# Nanobody mutations against a Paenibacillaceae restriction endonuclease

Target restriction endonuclease: MSGKLTDTQLITADLHSLSGTDFERLMESYYKDQGYSVERIGGSGDSEVDLILRGKEGYKIAVQCKRWKQNVRNDTVLRLKAGKQVHGCYDAWIVTTSNFTNFARRDAERLNIKLINGIALENKLNAWKKKKRV

Starting nanobody, numbered sequentially rather than by an antibody scheme: QVQLQESGGGLVQPGGSLRLSCAASGFTSKIRMLRWYRQAPGEEREFVAFININEGGINYADSVKGRFTISRDNGKNTLYLQMNSLKPEDTAVYFCVARLTVNSDSWGQGTQVTVSS

The predicted pose of the binder on its target:
Amino acid sequence: MSGKLTDTQLITADLHSLSGTDFERLMESYYKDQGYSVERIGGSGDSEVDLILRGKEGYKIAVQCKRWKQNVRNDTVLRLKAGKQVHGCYDAWIVTTSNFTNFARRDAERLNIKLINGIALENKLNAWKKKKRV
Amino acid sequence: QVQLQESGGGLVQPGGSLRLSCAASGFTSKIRMLRWYRQAPGEEREFVAFININEGGINYADSVKGRFTISRDNGKNTLYLQMNSLKPEDTAVYFCVARLTVNSDSWGQGTQVTVSS
């Protein structure tokens, strides 16, 4: 317990210094502040879903968080499609600190999966940090 | 491209009922979800109800549960909202909204519902 970052430490940490688990915690805090109810999925299985969000409409969104230097490939997109169905989610999103391959973008468009790359993510987090004034 | 046309709004006394309709036309085979939203003067748009076309799910905002019923016509591209036990707080412009992709929604022009004694 003493080794875990506080919420303030998570928000102020460099993204590249975070563990994958701490990145998931950061994204949980971010989406909660955006008005979502958030459930963290603690295990890795074939479904590969990290968070489940519920907005005001109440339907579930499966989110996969990838703190990677490498581009996210299309097999990740296909695995999330399956995880979306296993968890009964209507939508699915992939959030990464890096980017996506062209095949990943193509398959995500065909499967109606939302992709958020590292540039878009940093913009969202920077705007959020300004509002929080940590 | 999807076009949405709402109808059925009007003036009704508290406790009354109205049934809203929304006719969808164009590329309607691509619609994934149909919803009702509403907006009262000076307020933000508020979720009312949705129906998931492909997976059959239905949900309502807490403020309307038990009073409003969303439905759609079999074989037709028409969405309905049955509104019972109407209250002055239900006064708003009601919008039909279609989701085509996770990144795109189409909105109707809206229909006015006024609940007043």

All structures and outcomes here are computed predictions, and none has been measured in an experiment.

## 1. F50E+L100F

What does F50E+L100F do to the starting nanobody?

The modelled interface deteriorates sharply, and no reliable pose emerges. The binder's F50, in CDR2, rests against target E57 and Y59, while L100 in CDR3 has no lasting contact. Replacing a ring with a negative charge beside E57 plausibly causes repulsion, though either mutation could be responsible.

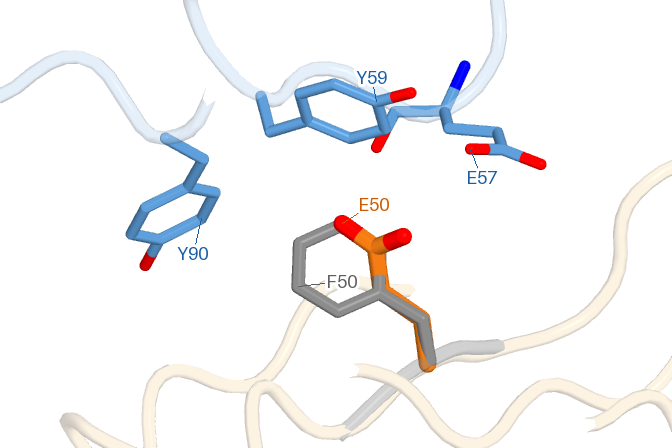
F50E overlaid on the earlier pose near target E57, Y59 and Y90, with the old side chain gray, the new one orange and target residues blue. Only one of the repeated predictions is pictured each time, with dashes for its possible hydrogen bonds; the discussion ignores those that don't recur across predictions.

## 2. N52I+E55D

How does the starting nanobody fare with N52I+E55D in CDR2?

The modelled interface improves greatly, making this the working design. Both original residues lie against target Y90; afterwards I52 still does, while the shorter D55 has no regular contact. Hydrophobic isoleucine may suit the tyrosine ring better, but neither mutation is tested alone.

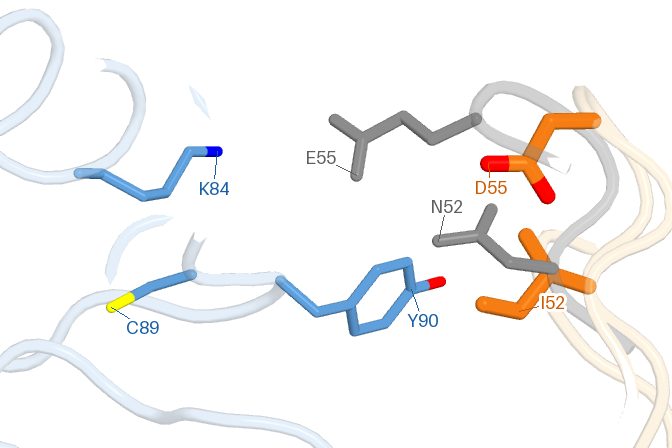
N52I+E55D beside target K84, C89 and Y90.

## 3. R99W

What follows from R99W in CDR3?

A large deterioration of the modelled interface follows. The binder's R99 forms a salt bridge with target D91, and with tryptophan the pose becomes uncertain. A bulky, neutral ring probably cannot replace that charge pairing.

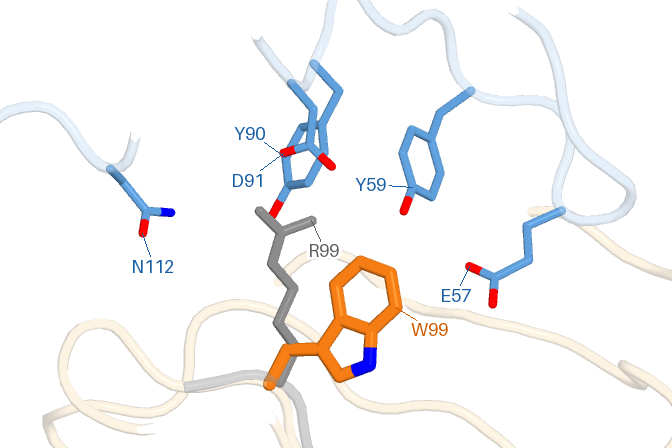
R99W overlaid on the earlier pose near target Y59, Y90 and D91.

## 4. M33F

How does M33F in CDR1 affect the working design?

It makes the modelled interface deteriorate severely. Methionine and phenylalanine both nestle against target Y59 and Y90, so the contacts do not explain the result. Flexible methionine may simply fit these tyrosines better than a rigid ring.

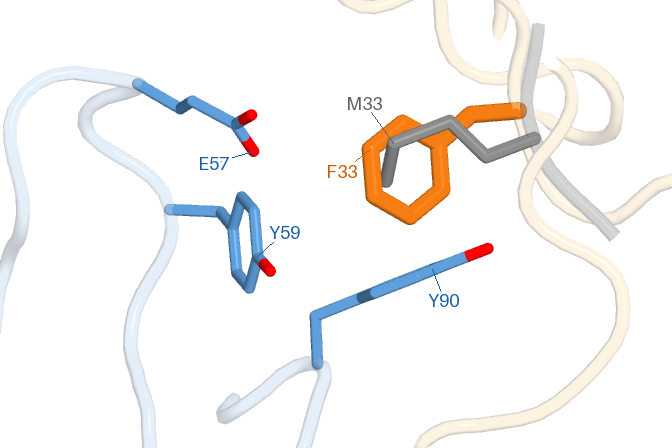
M33F beside target E57, Y59 and Y90.

## 5. F50L+N59D

What happens with F50L+N59D in CDR2?

The modelled interface deteriorates heavily, leaving no dependable pose. In the working design, F50 covers target E57 and Y59, and the binder's N59 hydrogen-bonds to the E57 backbone. Leucine offers less surface, and aspartate brings negative charge toward an acidic residue; either could contribute.

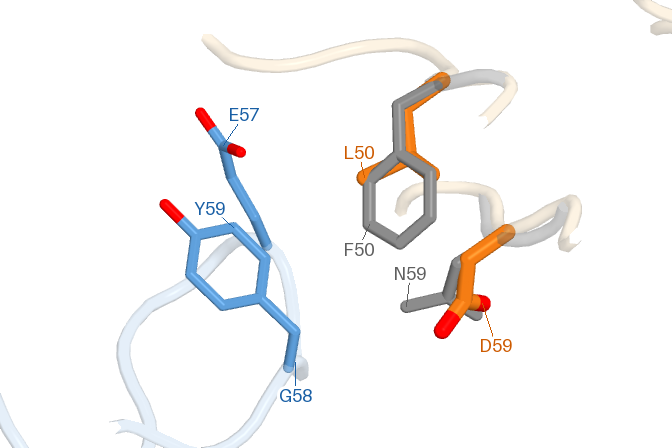
F50L+N59D overlaid on the earlier pose near target E57, G58 and Y59.

## 6. R35D+R99D

Where does R35D+R99D lead?

It leads to a steep deterioration in the modelled interface, with no trustworthy pose. R35 in CDR1 normally forms a salt bridge with target E57, as R99 does with D91. Reversing both charges probably turns attraction into repulsion.

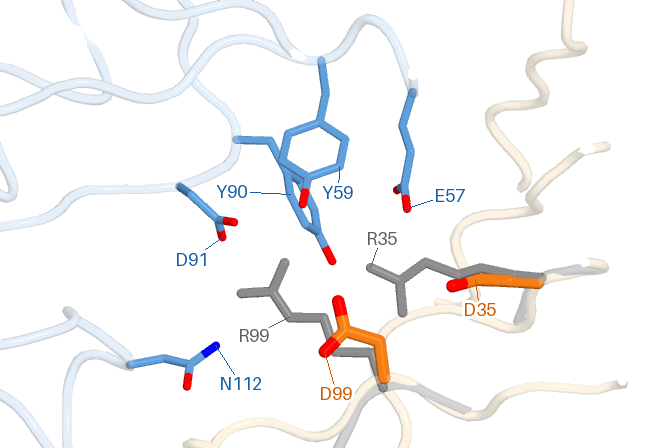
R35D+R99D overlaid on the earlier pose near target E57 and D91.

## 7. S104Y

What is the effect of S104Y in CDR3?

The modelled interface improves, and S104Y joins the working design. Neither serine nor tyrosine touches the target consistently, so contacts offer no explanation. An indirect effect on the loop's shape is possible.

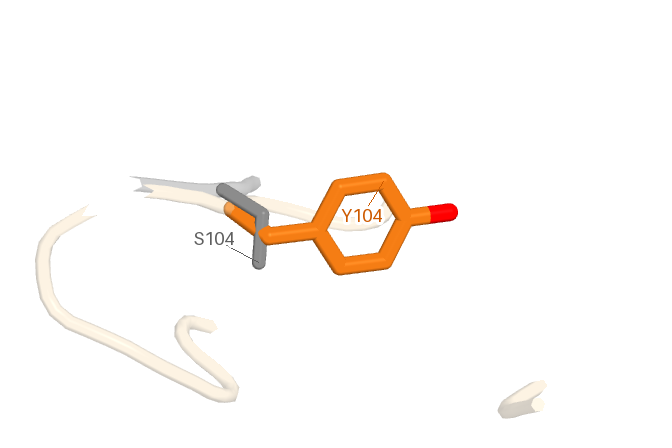
S104Y, with no target residue close enough to be drawn.

## 8. F50L+T101L

How does F50L+T101L compare with the working design?

Here the modelled interface deteriorates. L50 still meets target E57 and Y59, and position 101 in CDR3 only grazes target N112 before and after. The binder's N103 gains contact with K114, but R35 stops packing against E57 and V102 against I113.

Neither mutation can be singled out. Since F50L permits a pose here, N59D may have contributed to its loss in design 5.

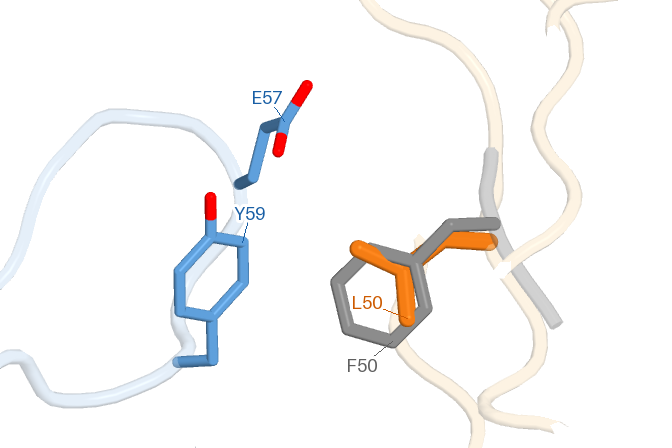
F50L beside target E57 and Y59.

## 9. R32F

What does R32F in CDR1 do?

The modelled interface deteriorates badly. Phenylalanine leans on target N112 as arginine does, but the neighbouring binder residue M33 loses contact with Y90. The ring may be a poor partner for a polar amide and may disturb the loop's packing.

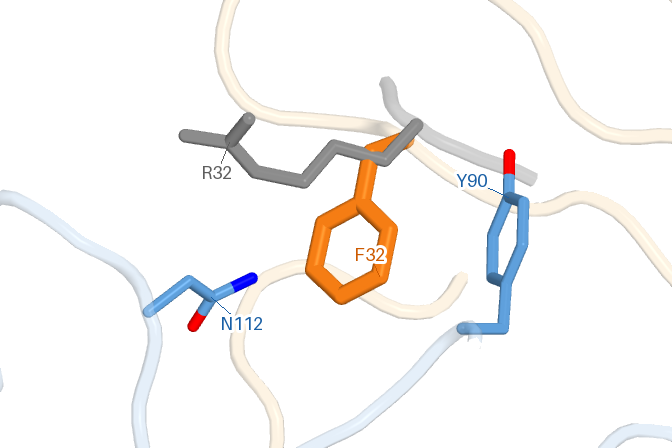
R32F beside target Y90 and N112.

## 10. R99H

How does the design respond to R99H?

Its modelled interface deteriorates. Histidine lies against target Y90 and hydrogen-bonds to it, but the salt bridge from position 99 to D91 disappears, and binder V102 loses contact with I113.

The binder's R32 takes up a salt bridge with D91, packs against Y90 and hydrogen-bonds to its backbone. These gains apparently cannot make up for arginine's reach and charge at 99.

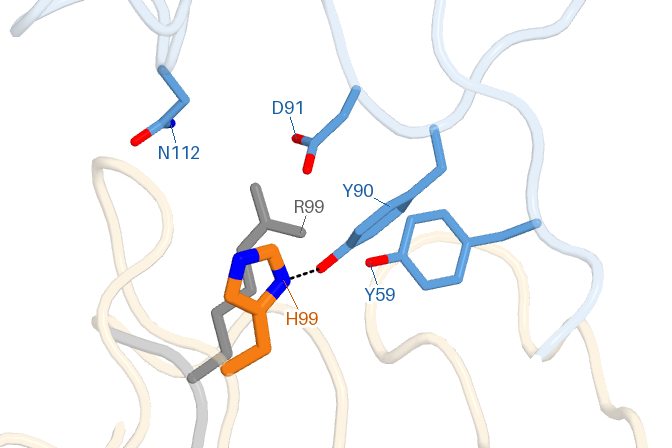
R99H beside target Y59, Y90 and D91.

## 11. R99Q+V102P

What comes of R99Q+V102P in CDR3?

The result is a major deterioration of the modelled interface. Q99 trades the D91 salt bridge for packing and a hydrogen bond with target Y90, while R32 again reaches D91 and Y90.

V102 hydrogen-bonds through its backbone to target N112 and fits against N112, I113 and K114. Proline, which has no backbone NH, keeps only the N112 packing. Losses at both positions probably matter.

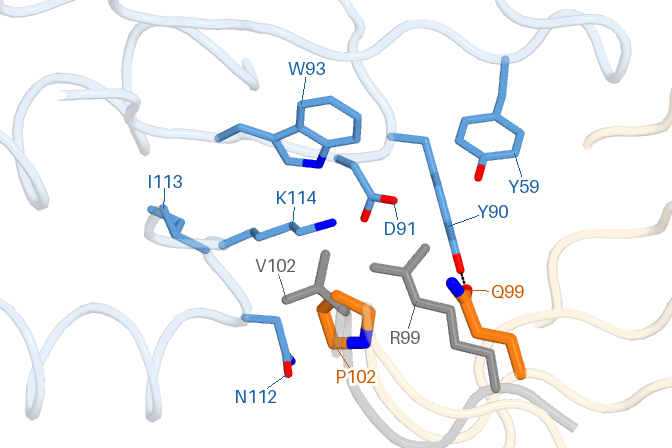
R99Q+V102P beside target Y90, D91, N112, I113 and K114.

## 12. R32Q

How does R32Q turn out?

With this mutation the modelled interface improves, and the working design keeps it. Where arginine merely rests on target N112, glutamine forms a hydrogen bond. Matching amide with amide likely helps, which also fits the poor result with nonpolar phenylalanine.

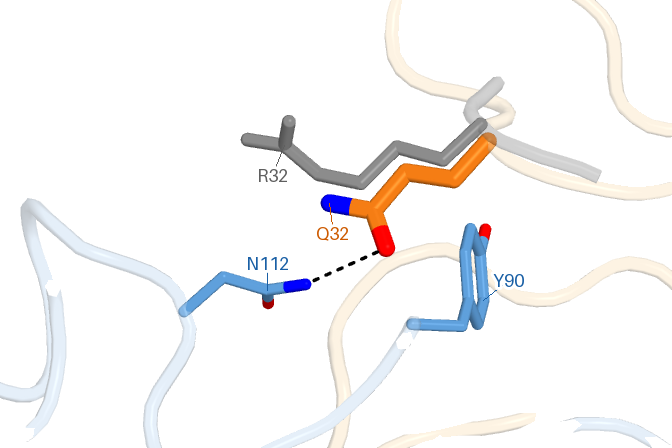
R32Q beside target Y90 and N112.

## 13. R35H+V102I

What changes with R35H+V102I?

The modelled interface deteriorates. H35 gives up arginine's salt bridge and packing with target E57, whereas I102 retains valine's contacts and adds D91. Elsewhere, binder F47 gains contact with target K56, but Y37 no longer packs against E57, nor R99 against Y90. The lost salt bridge is the likeliest cause, though the mutations are not separated.

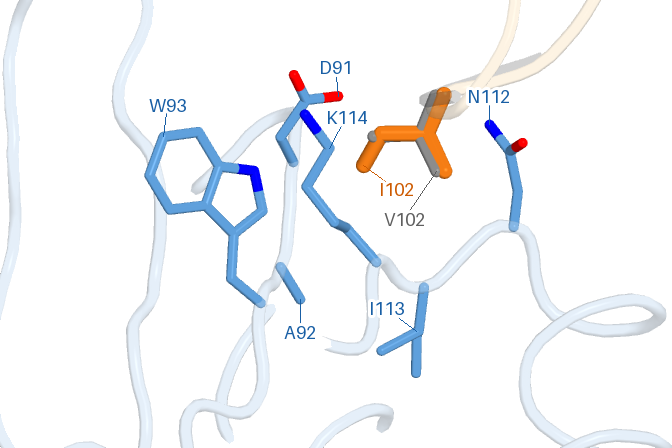
V102I beside target D91, N112, I113 and K114.

## 14. T101I

How does T101I in CDR3 fare?

This mutation causes the modelled interface to deteriorate. Both side chains only brush target N112, so the contacts leave the result unexplained. Together with design 8, it suggests that a larger hydrophobic residue is of little use here.

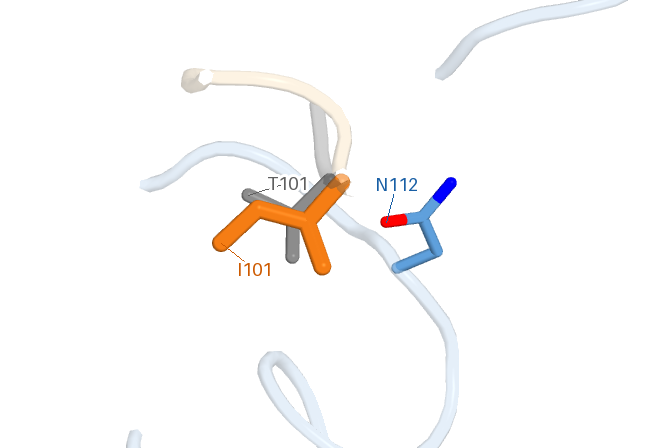
T101I beside target N112.

## 15. R35D+F50K

What does R35D+F50K produce?

The modelled interface deteriorates drastically, and no pose is predicted with confidence. Aspartate removes the arginine that pairs with target E57, while lysine replaces the ring lying on E57 and Y59. Moving the positive charge to position 50 apparently cannot substitute for that arrangement.

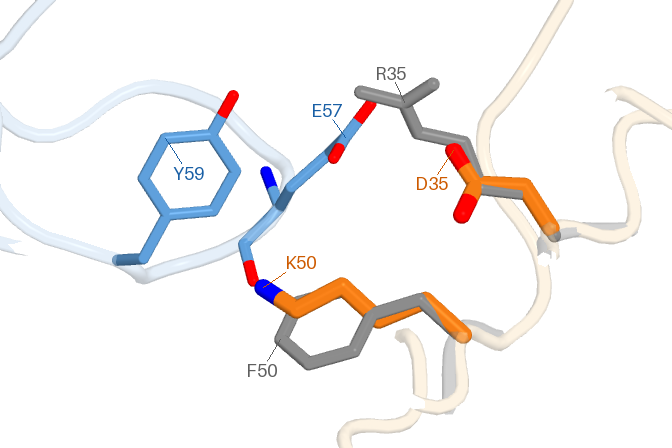
R35D+F50K overlaid on the earlier pose near target E57 and Y59.

## What this target wants from a binder

The best design overall is design 12, which carries R32Q+N52I+E55D+S104Y. Its modelled interface is confidently predicted and greatly improved over the start.

Final nanobody: QVQLQESGGGLVQPGGSLRLSCAASGFTSKIQMLRWYRQAPGEEREFVAFIIINDGGINYADSVKGRFTISRDNGKNTLYLQMNSLKPEDTAVYFCVARLTVNYDSWGQGTQVTVSS

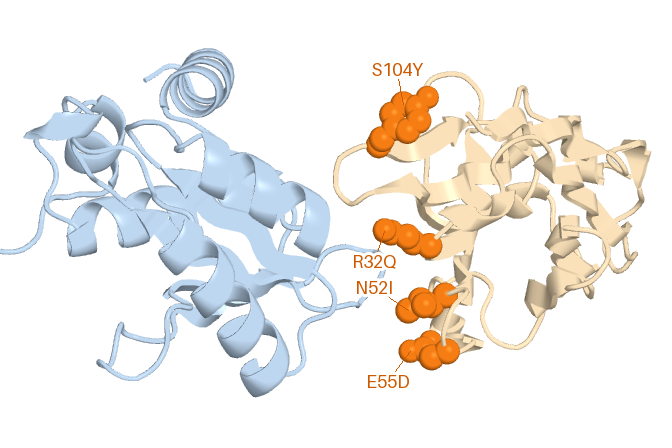
The final complex, with the target pale blue, the binder pale orange and side chains that differ from the start as orange spheres.

The predictions favor arginines at binder positions 35 and 99, paired with target E57 and D91. E57 also receives hydrogen bonds from framework Y37 and, at its backbone, from N59, with framework F47 packed alongside. Around target Y59 and Y90, they favor hydrophobic side chains: aromatic F50, flexible M33 and branched I52, the last tested only with D55.

Near target N112, the predictions favor a polar amide at 32, threonine at 101, and a residue at 102, such as valine, that preserves the backbone hydrogen bond and reaches I113 and K114. Tyrosine at 104 is favored despite having no steady contact.

They argue against replacing R35 or R99, placing acidic residues near E57 or D91, and putting phenylalanine at 32 or 33. Replacing F50 or placing proline at 102 also looks unfavorable, although that evidence comes only from paired mutations.